The starting design is a nanobody of 119 residues that lays its CDR loops and part of its framework against a largely hydrophobic patch of loops and helices. Its target is a light-independent protochlorophyllide reductase subunit B-like C-terminal domain-containing protein from unclassified Candidatus Omnitrophota.

Target sequence: MDWEKSVEEKFKRLLEKVPVFLRGMAEEKVSRKAESLAGKEGRPQVTEKDMVDAFFAETPFGFHGPMKNDMKDLGIDYTKYGHVR

Starting nanobody: EVQLVESGGGLVQPGGSLTLSCAASGFTGTIGYQAWYRQAPGKKRELVAGIFDDGSTKYMDSVKGRFTISRDNAKNSVYLQMNSLRAEDTAVYYCAAVIIDNDRREQYWGQGTLVTVSS

Structure prediction before any mutation:
């Protein structure tokens, strides 16, 4: 499934922030979930909302704090997609 | 100073069992992830088993059903029960942890403990 180019770049940058121990697992789980979210609505491309929602869904709760900080550092405003600060 | 202290490695015959232990100390915050990696001579370091703070686990295919990862949160310790050991399990086993503090995360390695499976 295709990703919007800017979203794919943001995904790669977020993954670079993930500890090496977890990066491969995070890439697999988050990309699969994001594509599932786009596919459920019949959309041909993964959007920023899909990617952000996938990170929140697949990231263990104890890692949500660091994940939110990473998103803020990259200029990704997850609150516009309904996630709590 | 964060320390990961491994123990339980040694020499064992094929079909035998060992328990590896790793105690974490010298940190503030919480342990978000603990894992065992191994590296055989001439091979890349590979994940054997991992456990998250929510209790979910992951195993490499070749050890599933033979190895069990568990933890004791009171002791900040992770364990690897290794049963039905085979020659291909011979490697240096490394404890790994991701520690979360003030919404930051850092990763740490232990020094490794040798497991030799030989007749």
């Amino acid at each position: 499934m295709d990703w919007e180019k800017s979203v794919e770049e943001k995904f790669k940058r977020l993954l670079e922030k993930v500890p090496v121990f977890l990066r491969g697992m995070a890439e697999e789980k988050v990309s699969r979930k994001a594509e599932s979210l786009a596919g459920k609505e019949g959309r041909p491309q993964v959007t920023e909302k899909d990617m952000v929602d996938a990170f929140f869904a697949e990231t263990p709760f104890g890692f949500h704090g660091p994940m939110k900080n990473d998103m803020k550092d990259l200029g990704i405003d997850y609150t516009k997609y309904g996630h709590v600060r | 100073e964060v320390q990961l202290v491994e123990s339980g490695g040694g020499l064992v015959q094929p079909g035998g069992s060992l328990t590896l232990s790793c105690a974490a100390s010298g940190f503030t915050g919480t342990i978000g992830y603990q894992a065992w990696y191994r590296q055989a001579p001439g091979k890349k370091r590979e994940l054997v088993a991992g456990i998250f703070d929510d209790g979910s686990t992951k195993y490499m295919d070749s050890v599933k059903g033979r190895f069990t990862i568990s933890r004791d949160n009171a002791k900040n310790s992770v364990y690897l029960q290794m049963n039905s050991l085979r020659a291909e399990d011979t490697a240096v086993y490394y404890c790994a942890a991701v520690i979360i503090d003030n919404d930051r995360r850092e990763q740490y390695w232990g020094q490794g403990t040798l497991v030799t499976v030989s007749s």

Numbering runs sequentially along each chain and follows no antibody scheme. The target's Phe21 is surrounded by the binder's Tyr37, Ala96, Val98, Gln107 and Trp109. Nearby, binder Tyr33, Phe52 and Lys58 together cover target Leu22 and Met25. CDR3 lies over target Phe63 and Pro66, and its Arg105 forms a salt bridge with target Asp70.

All structures and binding changes here are computed predictions, not measurements. Each round edits the parent, meaning the best nanobody so far.

Problem: In round 1, what does Ala97Tyr + Arg104Lys do in CDR3?

Solution: The pair is predicted to be neutral, and the parent stays. Before and after, position 97 only grazes target Phe21 and position 104 only grazes target Pro66, which may explain the tolerance. Binder Asp103 loses its backbone hydrogen bond to target Asn69 at no evident net cost.

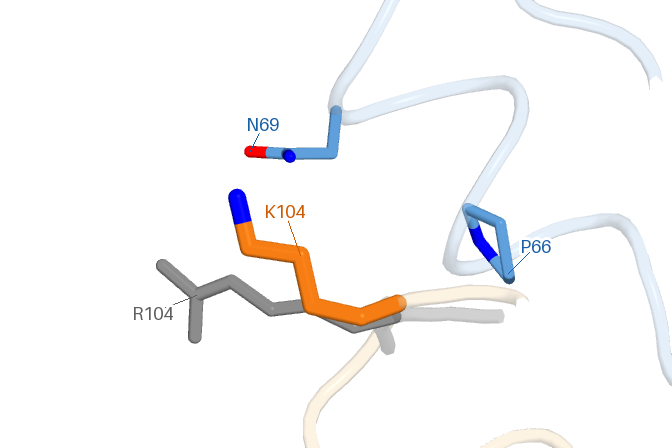
Arg104Lys near target Pro66 and Asn69, with the old side chain gray, the new one orange and target residues blue. These views use one predicted model apiece and draw its polar contacts as dashes; some don't hold up in repeat predictions, and the text doesn't count them.

Problem: Round 2 makes Phe52Trp + Ser56Gly in CDR2. How does the variant fare?

Solution: It is predicted to bind better and becomes the parent. Trp52 keeps the contacts with target Leu22, Met25 and Pro60 but gives up Phe63, and binder Asp103 loses its backbone bond to target Asn69. Position 56 has no lasting contact in either form. The broader indole may cover this hydrophobic surface better, although its effect cannot be separated from the glycine's.

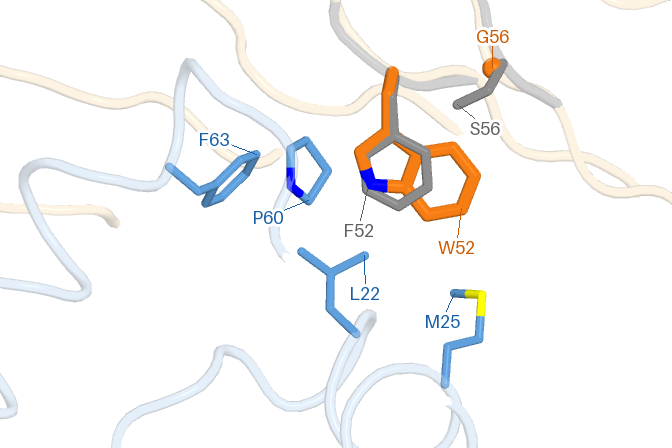
Phe52Trp + Ser56Gly with target Leu22, Met25, Pro60 and Phe63.

Problem: What follows from Lys58Asn + Arg105Ile, in CDR2 and CDR3, in round 3?

Solution: The variant ranks lower and is set aside. Asn58 still touches target Met25. Ile105 keeps target Pro19, Phe63 and Pro66 but loses the salt bridge to Asp70 and the hydrogen bond to the Lys17 backbone. Small gains elsewhere, including a bond from binder Tyr37 to the target's Phe21 backbone, do not compensate. Both edits remove a positive charge, and either could be responsible.

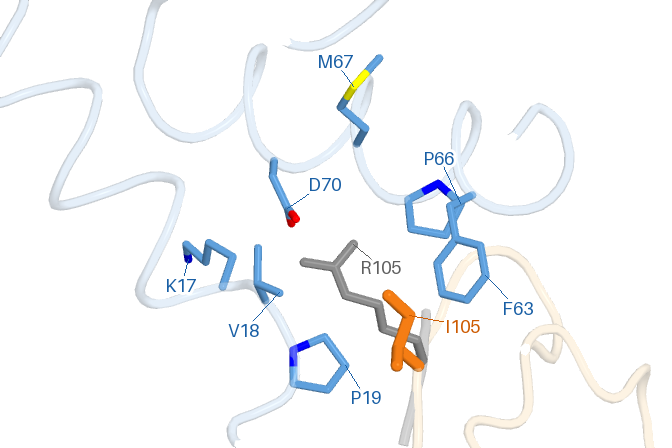
Arg105Ile among target Lys17, Pro19, Phe63, Pro66 and Asp70.

Problem: Round 4 tries Tyr33Phe + Tyr108His, in CDR1 and CDR3. What is the effect?

Solution: The pair is predicted to weaken binding and is dropped. Phe33 retains target Phe21 and Leu22 and adds Phe63, while position 108 still just brushes Phe21. The contacts do not explain the decline.

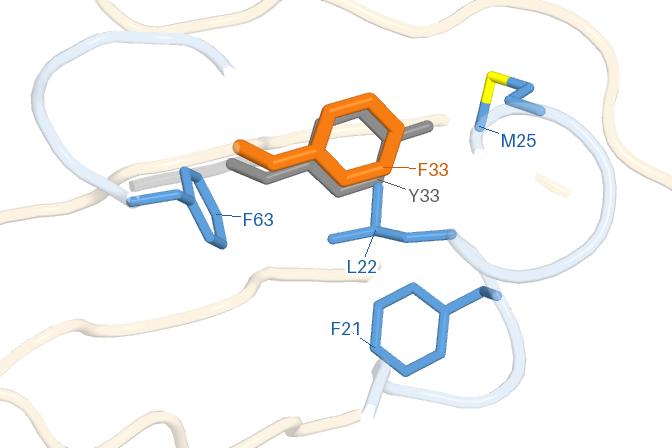
Tyr33Phe beside target Phe21, Leu22, Met25 and Phe63.

Problem: How does Asp103Asn, in CDR3, perform in round 5?

Solution: It ranks about level with the parent, which is retained. Acid and amide both rest against target Gly65, suggesting that the charge matters little in this arrangement.

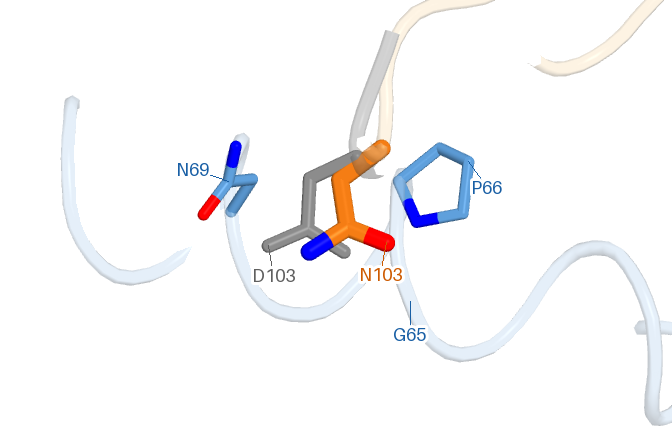
Asp103Asn near target Gly65, Pro66 and Asn69.

Problem: Round 6 brings Tyr33Trp + Val98Pro to CDR1 and CDR3. What happens?

Solution: The variant is predicted to bind far worse and is discarded. In the parent, Tyr33 meets target Phe21 and Leu22, and Val98 meets target Pro19, Phe21 and Phe63. The variant cannot be placed reliably, so its contacts are unknown. Tryptophan might crowd the site, or proline might distort the base of CDR3.

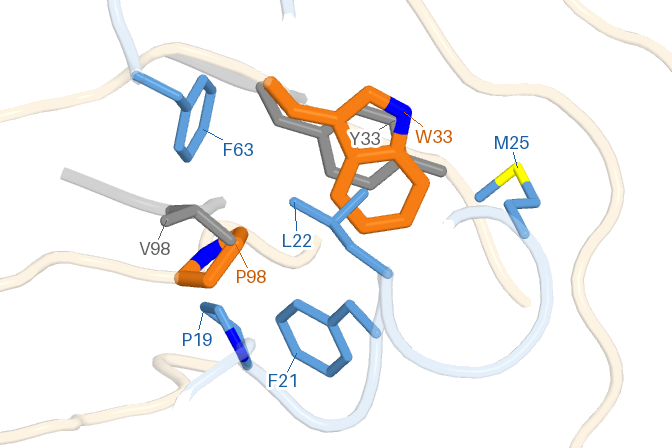
Tyr33Trp + Val98Pro laid onto the parent's pose, with target Pro19, Phe21, Leu22 and Phe63.

Problem: In round 7, Gln107Asn shortens a CDR3 amide by one carbon. How does it rank?

Solution: It ranks higher and is carried forward. Gln107 touches target Pro19 and Phe21 and hydrogen bonds to the backbone of Val20 and Phe21, whereas Asn107 simply leans on Phe21. Elsewhere, binder Asp103 trades target Gly65 for a hydrogen bond to Asn69, and binder Tyr37 and Ile100 release target Phe21 and Pro66, respectively. The loop may settle more comfortably, but the contacts, mostly losses, give no clear reason.

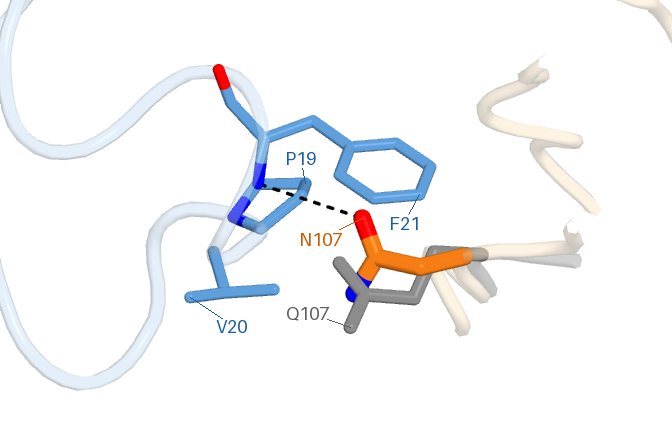
Gln107Asn beside target Pro19, Val20 and Phe21.

Problem: Round 8 applies Asp103Asn to the parent that now carries Asn107. What is the result?

Solution: This time the edit is computed to be unfavorable, so Asp103 stays. Asn103 still touches target Asn69 but lacks the aspartate's hydrogen bond to it. The parent in round 5 has no such bond to lose, which may be why the same edit fares differently.

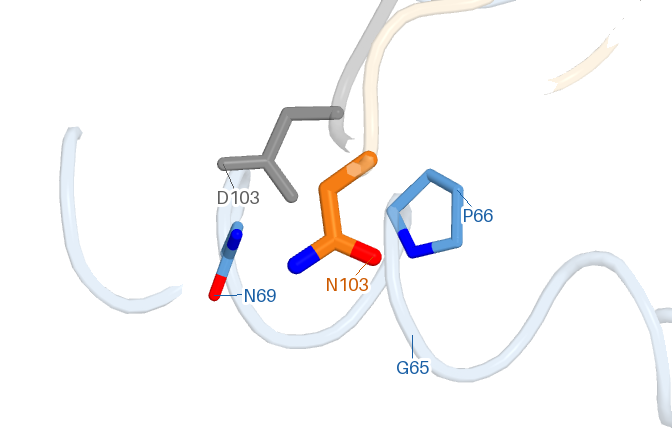
Asp103Asn with target Gly65, Pro66 and Asn69.

Problem: What does Trp52Phe + Arg105Tyr, in CDR2 and CDR3, do in round 9?

Solution: It is predicted to be deleterious and is not kept. Phe52 regains target Phe63. Tyr105 turns toward the target's Lys17 and Val18, bonding to their backbone while leaving Phe63, Pro66 and Asp70. Uncovering that helix may be costly, as may undoing the tryptophan from round 2.

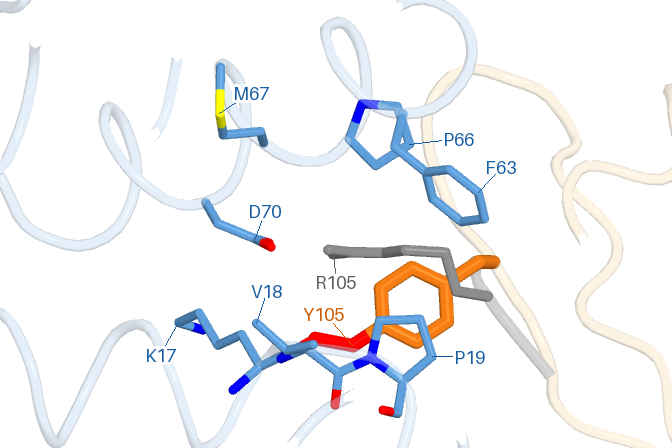
Arg105Tyr among target Lys17, Val18, Phe63, Pro66 and Asp70.

Problem: Round 10 introduces Asp101His in CDR3. How does it compare with the parent?

Solution: It ranks far lower and is rejected. Neither side chain makes steady contact with the target, and modest packing shifts elsewhere do not account for so large a drop. The aspartate may help shape the loop, or its charge may matter from a distance.

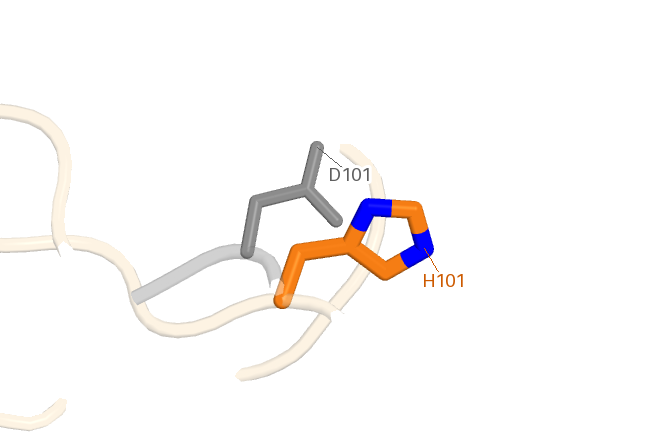
Asp101His, with no target residue close enough to be drawn.

Problem: What comes of Glu106Phe, also in CDR3, in round 11?

Solution: Predicted binding is worse, and Glu106 remains. Neither residue engages the target directly, yet binder Asp103 loses its hold on target Asn69, while binder Tyr37 gains packing and a hydrogen bond at target Phe21. Replacing an acid with a bulky ring may act indirectly by repositioning the loop.

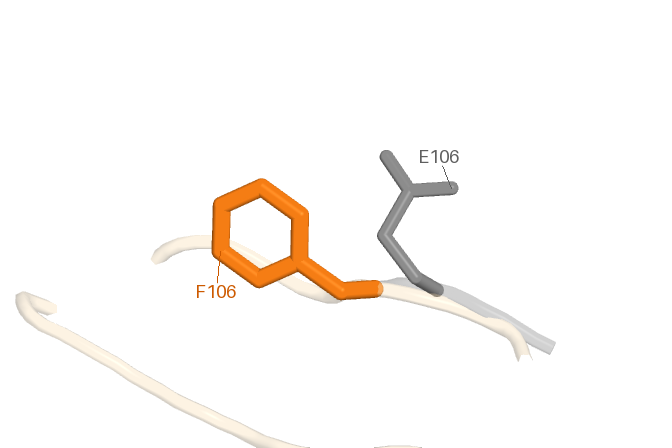
Edit Glu106Phe, with no target residue within drawing range.

Problem: Round 12 makes Arg105Gln in CDR3. Which way does it go?

Solution: The edit is predicted to weaken binding, so the parent stands. Gln105 keeps the bond to the target's Lys17 backbone and the packing against Pro19 and Pro66, but loses Phe63 and the Asp70 salt bridge. Binder Asp103 also parts from target Asn69. Any of these losses could contribute, so charge alone cannot be blamed.

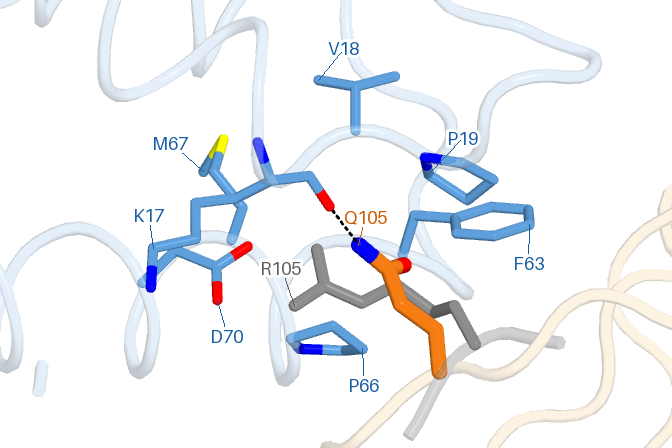
Arg105Gln among target Lys17, Pro19, Phe63, Pro66 and Asp70.

Problem: In round 13, Asn107Asp turns a CDR3 amide into an acid. What is the effect?

Solution: It is computed to be strongly unfavorable and is dropped. Asp107 keeps target Phe21 and adds Pro19 and a bond to the Val20 backbone, while binder Asp103 loses target Asn69. A plausible cost is stripping water from a charged group beside hydrophobic residues, which added contacts need not repay.

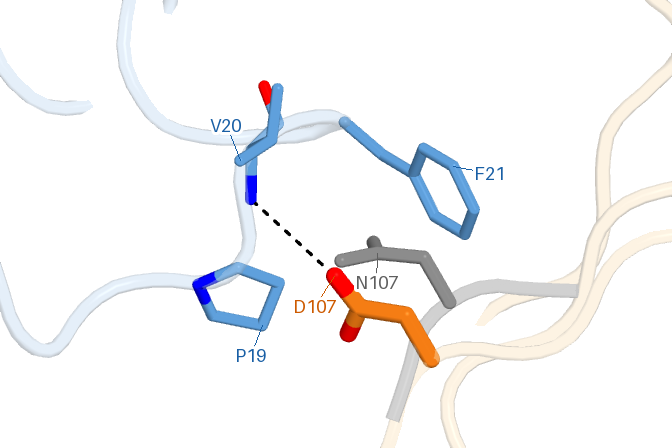
Asn107Asp beside target Pro19, Val20 and Phe21.

Problem: How does round 14 turn out, with Tyr33Leu + Ile100Ala in CDR1 and CDR3?

Solution: The variant ranks far below the parent and is discarded. No dependable pose emerges. Since Tyr33 covers target Phe21 and Leu22 in the parent, and Ile100 covers target Phe63, shrinking both may remove too much hydrophobic surface.

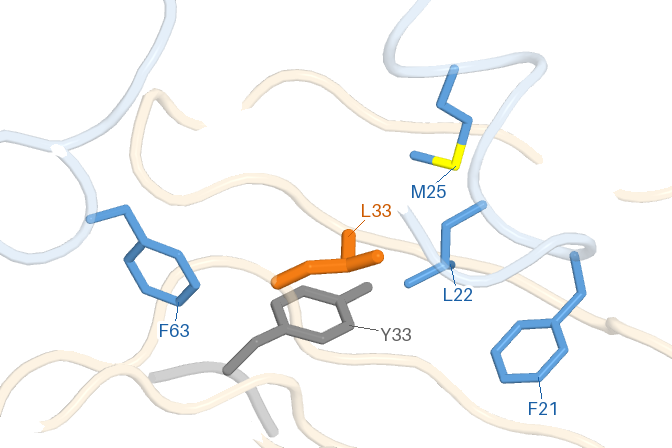
Tyr33Leu near target Phe21, Leu22, Met25 and Phe63.

Problem: Round 15 combines Trp52Thr + Arg105Tyr, in CDR2 and CDR3. What follows?

Solution: Binding is predicted to be much worse, and neither edit is kept. Thr52 reaches only target Pro60, leaving Leu22 and Met25, and binder Lys58 also slips off Met25. Tyr105 holds the target's Lys17 backbone but loses Phe63 and Asp70. Round 9 has the same parent and the same tyrosine with a milder decline, which suggests that an aromatic ring at 52 matters.

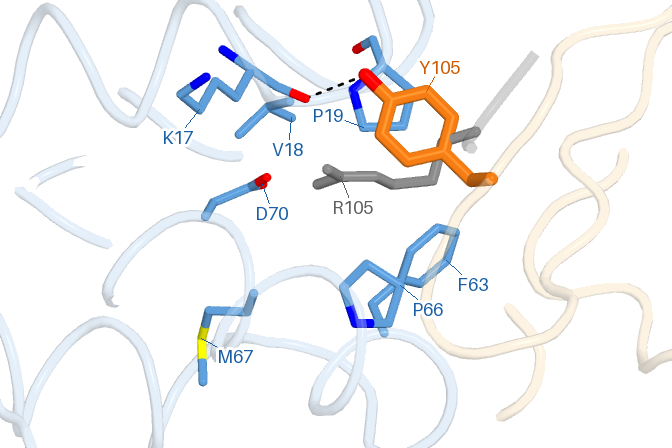
Arg105Tyr with target Lys17, Pro19, Phe63, Pro66 and Asp70.

Problem: What does Asp103Ser + Asn107Leu do in CDR3 in round 16?

Solution: The pair is predicted to be highly deleterious and is set aside. Ser103 touches target Gly65 instead of bonding to Asn69. Leu107 stays on target Phe21, but binder Ala96 loses that ring, and binder Val98 loses target Pro19 and Leu22. The hydrophobic center appears to loosen, though either edit could be the cause.

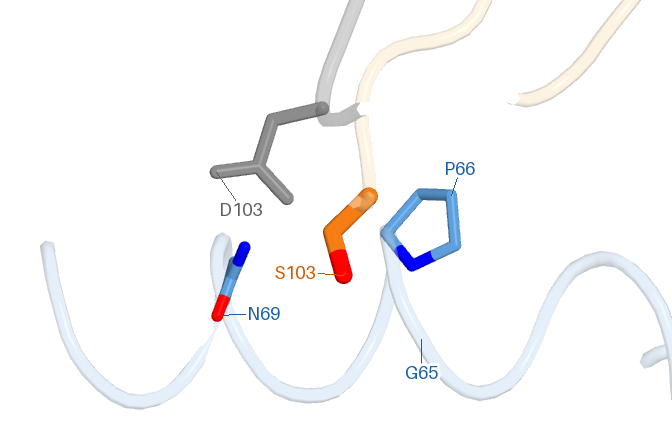
Asp103Ser near target Gly65, Pro66 and Asn69.

Problem: Round 17 makes Asp103Asn + Arg105Thr in CDR3. How does the variant fare?

Solution: It is predicted to bind better and becomes the parent. Thr105 gives up the polar links to target Lys17 and Asp70 but preserves packing against Pro19, Phe63 and Pro66. Asn103 touches target Gly65 and Asn69, bonding to the latter through its own backbone. Binder Tyr33, Tyr37 and Ile100 gain target Phe63, Phe21 and Pro66, respectively.

Asp103Asn alone ranks lower on the same parent in round 8, so threonine makes the difference when Asn103 is present. Its compact side chain may let the loop sit closer, but it is never tested without Asn103.

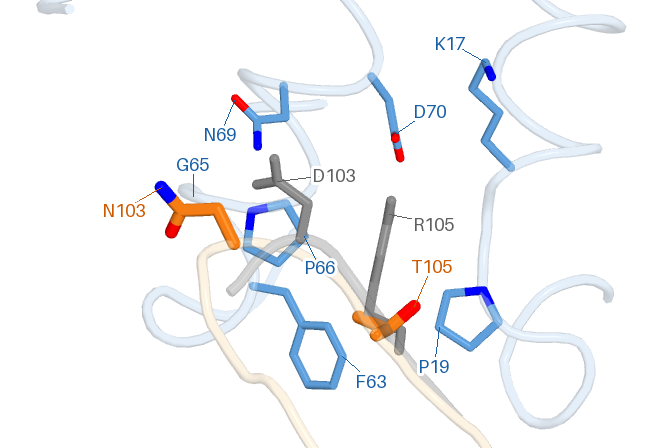
Asp103Asn + Arg105Thr among target Pro19, Phe63, Gly65, Pro66, Asn69 and Asp70.

Problem: In round 18, what is the effect of Gly32Met + Asn107Val, in CDR1 and CDR3?

Solution: The edits are predicted to weaken binding greatly and are dropped. Gly32 only skims target Phe63, whereas Met32 presses on it and on Gly62. Val107 adds target Pro19 to Phe21. However, binder Tyr33, Trp52 and Lys58 lose target Phe63, Pro60 and Met25, respectively, so the new packing may push established contacts apart.

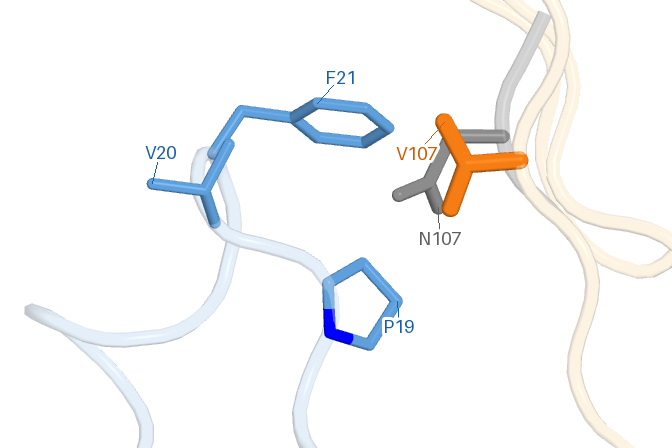
Asn107Val beside target Pro19, Val20 and Phe21.

Problem: Round 19 tries Gly32Tyr + Lys58Gly, in CDR1 and CDR2. Where does it rank?

Solution: It ranks far lower, leaving the parent in place. Its pose is too uncertain for contacts to be read. Tyrosine may not fit where glycine skims target Phe63, and Gly58 has no side chain to lay against target Met25. Either could contribute.

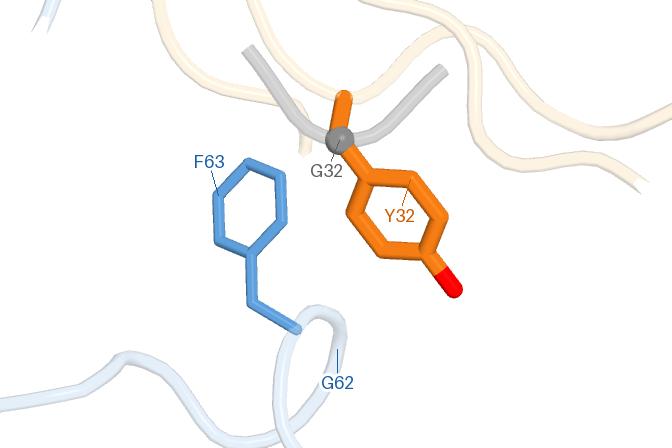
Gly32Tyr near target Gly62 and Phe63.

The best design overall comes from round 17. It carries Phe52Trp + Ser56Gly + Asp103Asn + Arg105Thr + Gln107Asn and is predicted to bind far better than the start, with a confidently modelled interface.

Final nanobody: EVQLVESGGGLVQPGGSLTLSCAASGFTGTIGYQAWYRQAPGKKRELVAGIWDDGGTKYMDSVKGRFTISRDNAKNSVYLQMNSLRAEDTAVYYCAAVIIDNNRTENYWGQGTLVTVSS

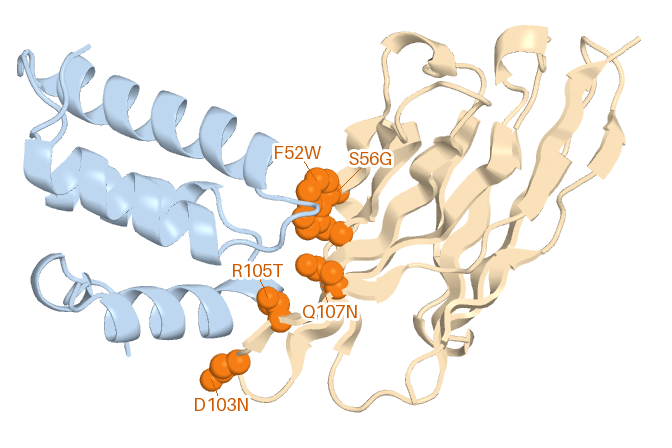
The whole final complex, with the target pale blue, the binder pale orange and side chains that differ from the start as orange spheres.

For this target, the predictions favor close hydrophobic coverage of Phe21 and Phe63. Binder Tyr33 and Val98 span both rings, while Tyr37, Ala96 and Trp109 help enclose target Phe21. A large aromatic at binder position 52 covers target Leu22, Met25 and Pro60, with Lys58 alongside. At 107, the small neutral amide of asparagine is preferred to glutamine or aspartate.

Along the target's helix, the favored binder has Ile100 and a compact Thr105 over target Phe63 and Pro66, paired with Asn103 at target Asn69. Binder Arg104 forms salt bridges with target Asp70 and Asp73 in this design, and no charge is needed at 105.

The predictions argue against an acid at 107, a small residue at 52, and Asp101His or Glu106Phe, even though those last positions make no steady target contact. Bulk at 32, replacements for Tyr33 and hydrophobic residues at 107 also look best avoided, with less certainty because each appears only alongside another edit.